The target is the YpoC-like domain-containing protein from Bacillaceae.

Target sequence: MDNDKIISDITEKWNARKEHLTSLFRNRDKSAVKVPMDEAIDAFLTFLFVMNGKRRPDKEIFQDDLIGLEYKPINLDERLSFILKKPNQYHSFVQLNELYLELLKLYAKMKIRKYKK

Starting minibinder: DEEEELREELRDAIYFFRFYRRHLRKLLAAGDDADEDEIEDTIRLLRTTFEEIVAVIAELIAAA

Modelled complex:
């Protein structure tokens, strides 16, 4: 499958999920946020590894898997660890949204570098 | 408990705010060598995290 297509699909789904999660957190519906947060986190990881040209590990993500990535947000290991431990915390949603924005910027930057070569 | 959840959220937001402030200081100290996109991202993260801190404090005050 085309990596750009995969990333485009993830981005479109994130825009819808972001609106849904915003409503759930606004209503303090902590039990309802877990599943959509887990799905959004899973999609974020797919985006991250796909844009770096790497195979996503089938199971648990280790620090070594993240260290080798050329294009990644700042403090990714600590931010992602927090999100995975506390997916129903509002701060986790705020950080995940920021991570998606940062990844989109990195993806655009990466495409410009490839195109200019 | 709602109040304890808010206090935990506040502690976590303050922790990340301090990280981004320290990181920004390092970037600015690097001068022309610093990545402008990284500076922009760090400033945005500081702003967003500060807004979260203020919002959580407001909720704690309203609960008092």
């Amino acid at each position: 499958m085309d990596n750009d297509k995969i990333i485009s699909d993830i981005t479109e789904k994130w825009n819808a999920r972001k609106e849904h999660l915003t409503s759930l957190f606004r209503n303090r519906d902590k039990s309802a946020v877990k599943v959509p947060m887990d799905e959004a986190i899973d999609a974020f990881l797919t985006f991250l590894f796909v844009m770096n040209g790497k195979r996503r590990p089938d199971k648990e993500i280790f620090q070594d898997d993240l260290i080798g990535l050329e294009y990644k947000p700042i403090n990714l290991d600590e931010r992602l660890s927090f999100i995975l431990k506390k997916p129903n915390q509002y701060h986790s949603f705020v950080q995940l949204n920021e991570l998606y924005l940062e990844l989109l910027k990195l993806y655009a930057k990466m495409k410009i570098r490839k195109y200019k070569k | 408990d709602e109040e304890e959840e808010l206090r935990e959220e506040l502690r976590d937001a303050i922790y990340f705010f301090r990280f981004y402030r320290r990181h920004l200081r390092k970037l600015l100290a690097a001068g022309d060598d610093a990545d402008e996109d990284e500076i922009e991202d760090t400033i945005r993260l500081l702003r967003t995290t500060f807004e979260e801190i203020v919002a959580v404090i407001a909720e704690l005050i309203a609960a008092a």

All structures and changes in binding described here are computed predictions, not lab measurements.

L6N ranks about level with the starting design, which stays as the baseline. Leu6, in the binder's first helix, only grazes the target's Arg28, and Asn6 makes no lasting contact, so there is probably little to lose here.

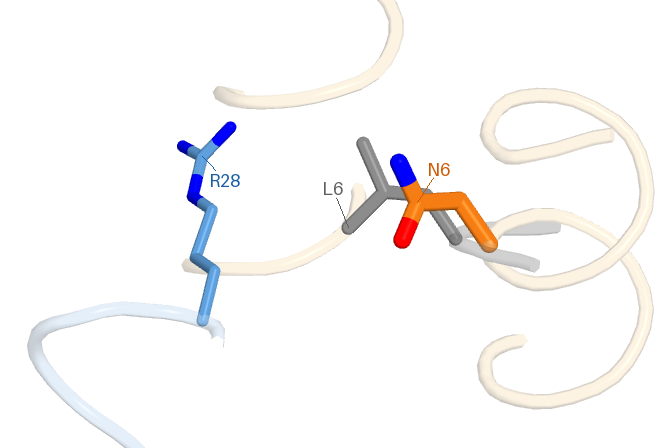
L6N near target Arg28, with the old side chain in gray, the new one in orange and the target in blue. Only one of the repeated predictions is pictured each time, with dashes for its possible hydrogen bonds; the discussion ignores those that don't recur across predictions.

Making E9K and D12M together gives a predicted loss. In the baseline, binder Glu9 just brushes target Lys30, Gln89 and Tyr90, while binder Asp12 rests against target Phe82 and forms a salt bridge with Lys86. The mutant cannot be placed reliably on the target, so its contacts are unknown. Losing the salt bridge is a plausible cause, but either substitution could contribute.

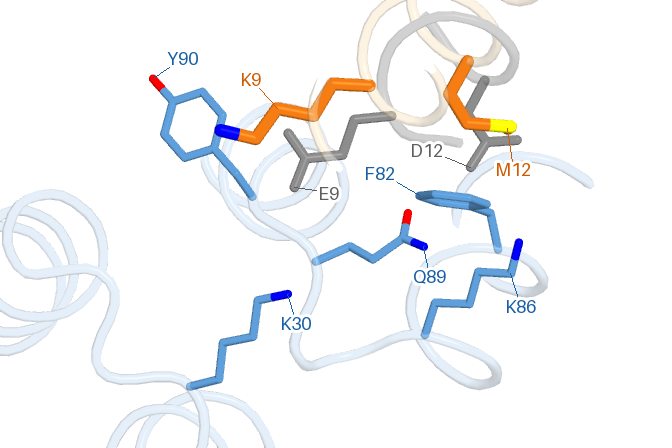
E9K and D12M with target Lys30, Phe82, Lys86, Gln89 and Tyr90.

The pair D12K and T48Y ranks far worse, and again the binder's placement is uncertain. Lys12 would put a positive charge beside target Lys86. Thr48, in the binder's second helix, lightly touches target Val94 and Glu98, where a tyrosine might not fit. Repulsion and crowding are both possible, and this mutant cannot separate them.

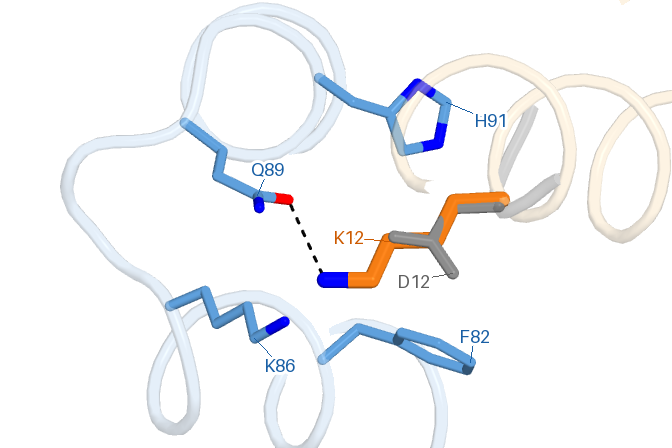
D12K with target Phe82, Lys86, Gln89 and His91.

E9H leaves predicted affinity essentially unchanged. The histidine settles against target Gln89 and His91, where the glutamate made only glancing contacts. Closer contact brings no clear benefit, and the starting design remains the baseline.

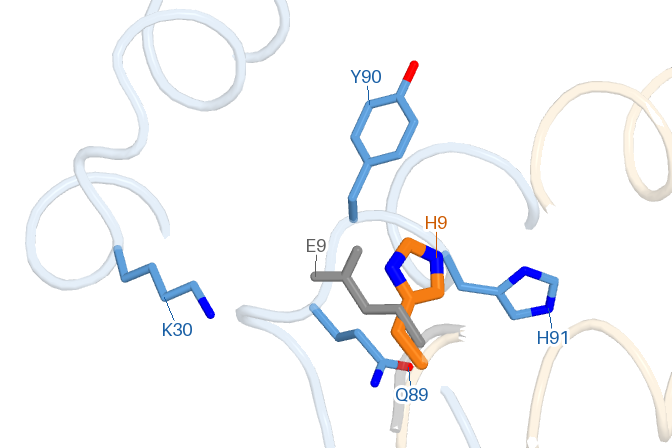
E9H with target Lys30, Gln89, Tyr90 and His91.

With D37Y, the ranking hardly moves. Asp37, in the binder's second helix, forms a salt bridge with target Lys109, and the tyrosine lies against that same lysine. A ring along lysine's long side chain may make up for the lost charge pair. The substitution is not kept.

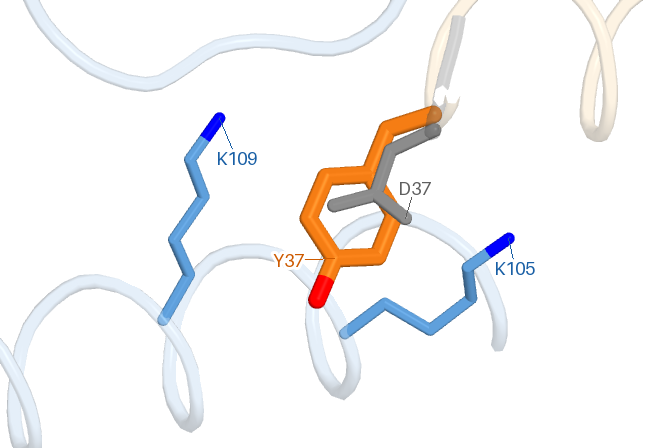
D37Y with target Lys105 and Lys109.

E38K is expected to help, and it becomes the baseline. Both glutamate and lysine lean on target Ile74, so the local contact does not explain the gain. The differences appear in the binder's first helix: Phe19 now reaches target Glu78, and Tyr20 shifts its packing from target Ile74 to Arg79 and Gln95. That helix may be seated a little differently.

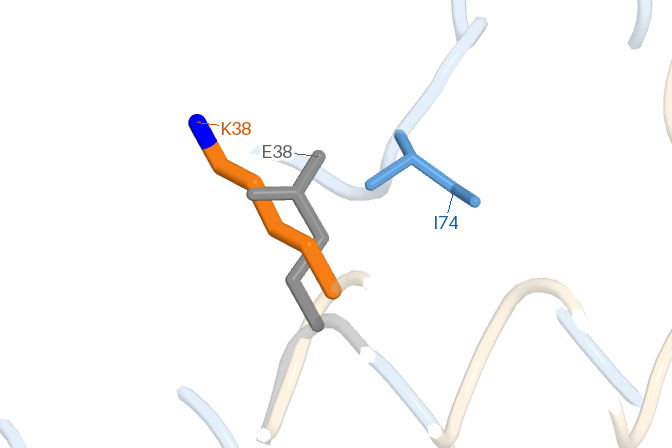
E38K beside target Ile74.

Adding E8P weakens the modelled interaction. Binder Glu8 forms a salt bridge with target Lys86, whereas proline finds no stable partner. Proline also lacks the backbone NH that a helix uses for hydrogen bonding. A disturbed first helix could explain why binder Phe16 and Tyr20 stop packing against target Arg79, and binder Phe19 leaves target Glu78.

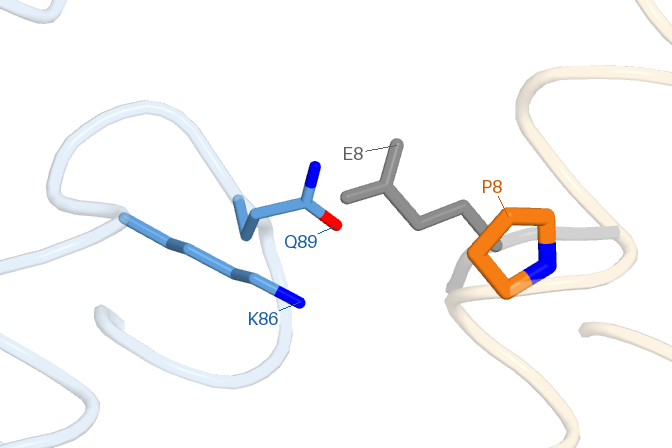
E8P with target Lys86 and Gln89.

Y20F brings a large predicted gain and joins E38K in the baseline. Binder Tyr20 both hydrogen bonds to and lies against target Arg79 and Gln95. Phenylalanine keeps the packing and gives up the hydrogen bonds. Possibly the hydroxyl costs more to remove from water than those bonds repay, or it keeps the ring from settling. New contacts also form from binder Glu5, Asp12 and Thr48 to target Arg28, His91 and Glu98, respectively.

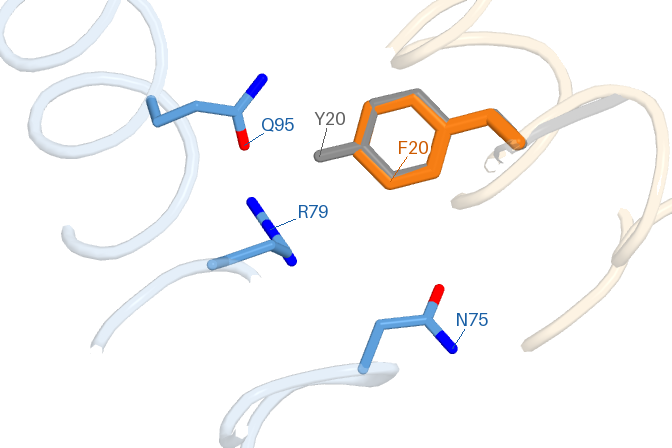
Y20F with target Asn75, Arg79 and Gln95.

Combining E9A with F20H lowers predicted affinity. In this baseline, binder Glu9 has a salt bridge to target Arg28 and rests on Tyr90, and alanine keeps neither contact. His20, smaller and more polar than phenylalanine, only skims target Arg79 and Gln95. Binder Glu5 and Leu6 also lose hold of target Arg28. Either substitution could be responsible.

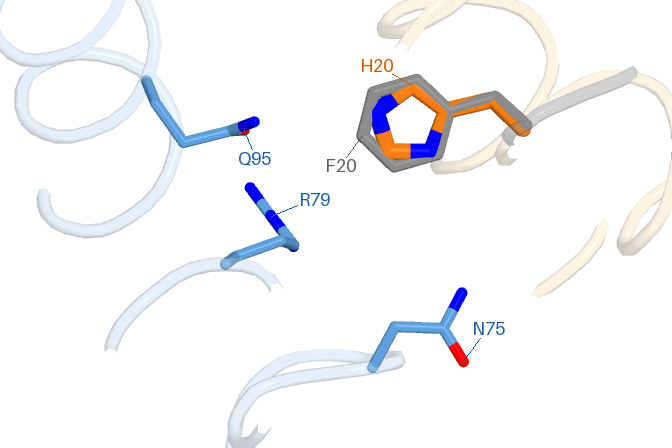
F20H with target Asn75, Arg79 and Gln95.

The mutant carrying E9Q and H23Q ranks better, so both substitutions go forward. Gln9 stays against target Tyr90 but loses the salt bridge to Arg28, which binder Glu5 and Leu6 also release. Gln23 hydrogen bonds to and lies against target Asn75, just as the histidine did. These contacts do not account for the gain, and neither substitution can be credited alone. They do suggest that those links to Arg28 are dispensable, which makes F20H the likelier problem in the previous mutant.

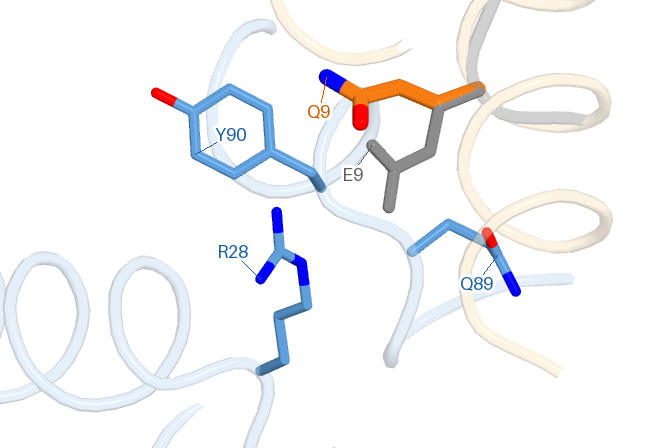
E9Q with target Arg28, Gln89 and Tyr90.

F19L is expected to hurt. Leucine still touches target Asn75 and Glu78, but binder Tyr15, one helical turn away, loses its hydrogen bond and packing with Glu78. Binder Arg44 also stops packing against target Glu102, while binder Thr42 gains contact with target Ile74. The broad aromatic ring may support the surrounding interface better than a branched side chain does.

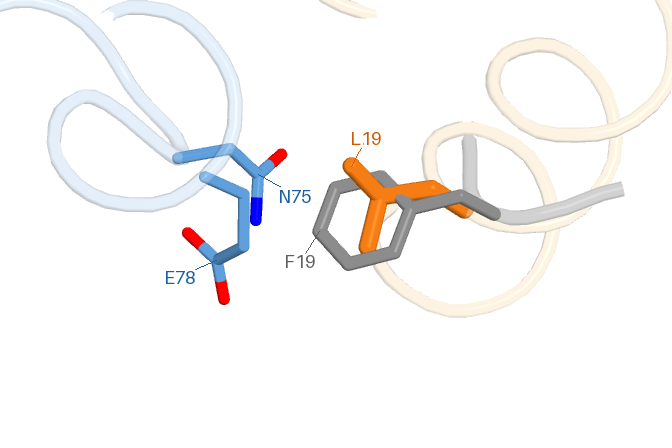
F19L with target Asn75 and Glu78.

F17Y makes no appreciable difference to the ranking and is not kept. Neither ring has a persistent contact with the target, which probably explains why the extra hydroxyl is tolerated here although it matters so much at binder position 20.

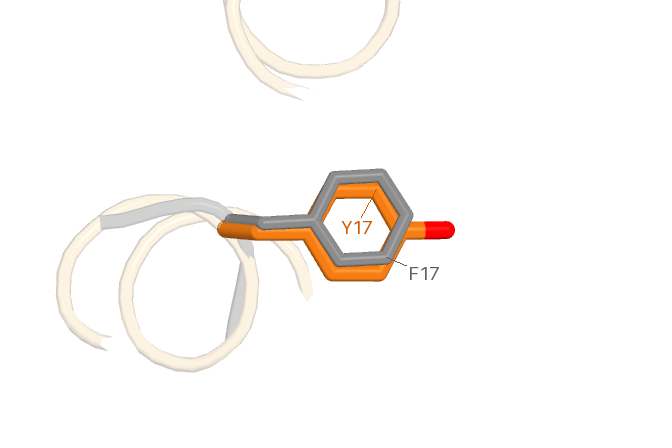
F17Y, with no target residue close enough to be drawn.

With E52H, the modelled interaction gets far weaker. Like the glutamate, the histidine sits against target Tyr90 and His91 and hydrogen bonds to His91, so the direct contacts do not explain the drop. Nearby, binder Gln9 loses target Tyr90 and binder Asp12 loses target His91. This patch may prefer the charge or shape of a carboxylate.

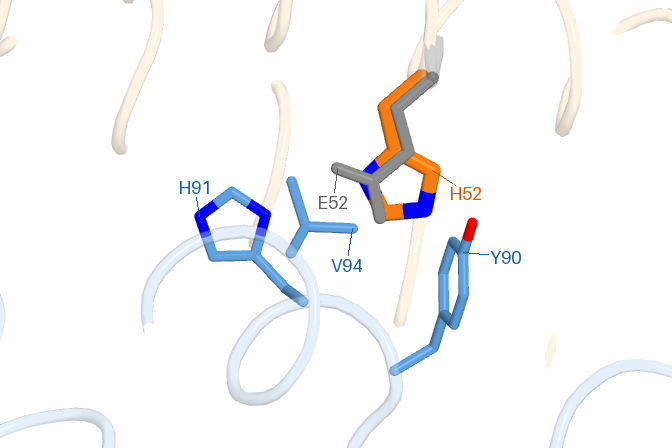
E52H with target Tyr90, His91 and Val94.

D12L comes out as a predicted loss. Leucine keeps the contact with target Phe82 and trades His91 for Gln89, but it cannot form the salt bridge to Lys86. Binder Tyr15 and Phe16 also lose packing against target Glu78 and Arg79, respectively, although binder Leu6 regains target Arg28. This substitution isolates position 12 and suggests that its negative charge matters, in line with the earlier methionine and lysine mutants.

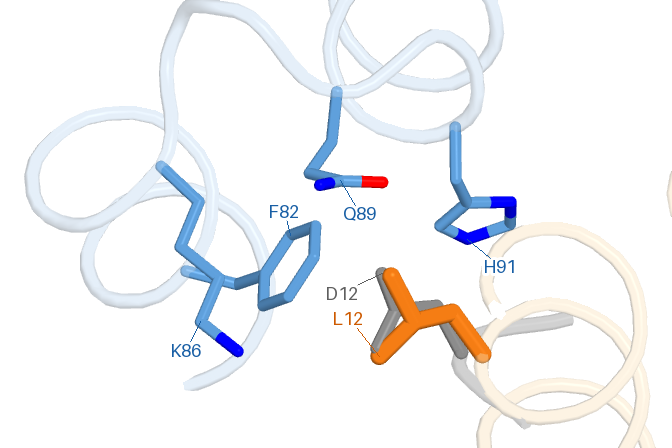
D12L with target Phe82, Lys86, Gln89 and His91.

Together, F17Y and F19L rank worse than the baseline. Binder Tyr17 still has no steady partner, and Leu19 still meets target Asn75 and Glu78. Packing is lost between binder Asp12 and target His91, and between binder Arg44 and target Glu102. The single mutants point to F19L as the cause. Binder Tyr15 keeps its contacts this time, so their loss cannot be the whole reason leucine fares poorly.

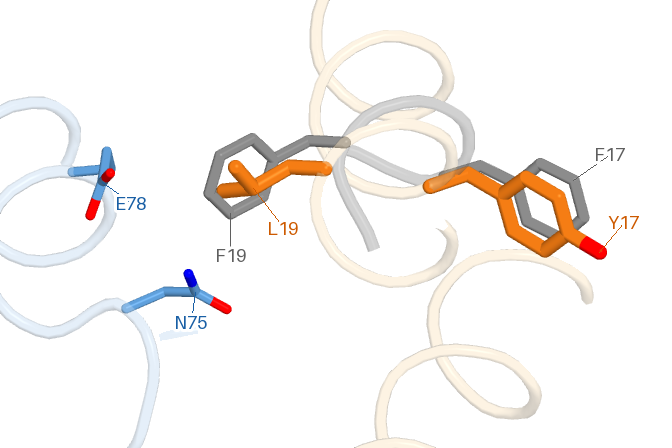
F17Y and F19L with target Asn75 and Glu78.

K38E, which restores the starting residue, leaves predicted affinity about where it was, and Lys38 stays. Either side chain rests on target Ile74. The earlier advantage of lysine thus seems to depend on the rest of the binder, which now includes Gln9, Phe20 and Gln23.

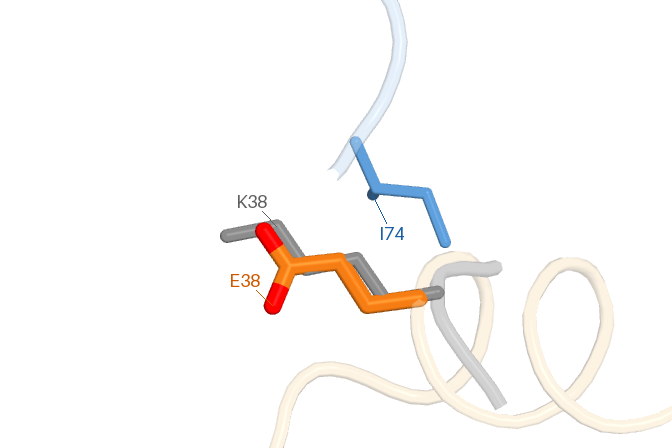
K38E beside target Ile74.

L45Y produces a large predicted loss. Binder Leu45 lies against target Arg79 and Glu98. Tyrosine keeps these contacts and adds packing and a hydrogen bond with Glu102. However, binder Asp12, Phe16 and Arg44 lose packing against target His91, Glu78 and Glu102, respectively. The bulkier ring probably gains its own contacts at the expense of the fit of both helices.

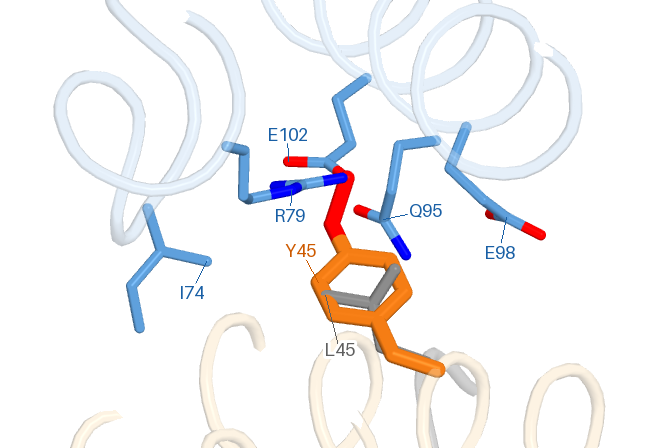
L45Y with target Ile74, Arg79, Gln95, Glu98 and Glu102.

The best design overall carries E9Q, Y20F, H23Q and E38K. It ranks far better than the starting design, and its interface is predicted with confidence.

Final sequence: DEEEELREQLRDAIYFFRFFRRQLRKLLAAGDDADEDKIEDTIRLLRTTFEEIVAVIAELIAAA

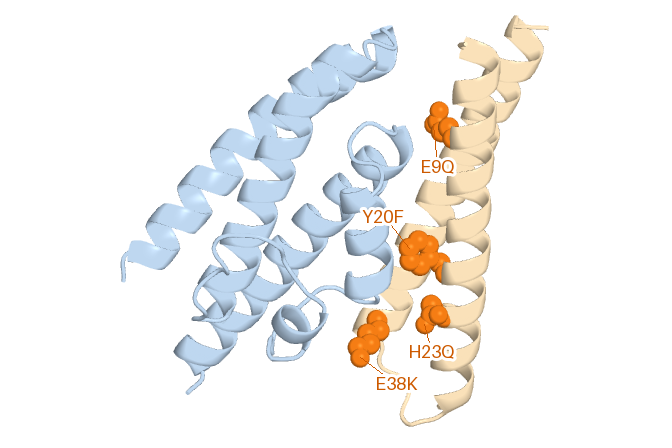
The final complex, with the target in pale blue, the binder in pale orange and the side chains changed by E9Q, Y20F, H23Q and E38K as orange spheres.

Against this target, the predictions favor an aromatic face on the binder's first helix, with Tyr15, Phe16, Phe19 and Phe20 covering target Asn75, Glu78, Arg79, Phe82, His91 and Gln95. Phenylalanine is strongly preferred to tyrosine at position 20, and is preferred to leucine at 19. Positions 15 and 16 are untested, so their role rests on contacts alone. On the second helix, the predictions favor a compact hydrophobic Leu45 against target Arg79 and Glu98, and Glu52 against target Tyr90 and His91.

Around that center, they favor the binder's acidic Glu8 and Asp12 facing target Lys86, and glutamines at 9 and 23 as a pair. Binder Asp41 and Arg44, also untested, form salt bridges to target Lys105 and to Glu98 and Glu102, respectively. Binder positions 6, 17 and 37 tolerate the substitutions tried, and 38 accepts either charge in the final design. The changes predicted to hurt are proline at 8, loss of the acid at 12, leucine at 19, tyrosine at 45, histidine at 52 and probably histidine at 20. An extra hydrogen bond is no reason by itself to choose a residue here, since tyrosine offers that at both 20 and 45 and ranks far below the nonpolar alternative.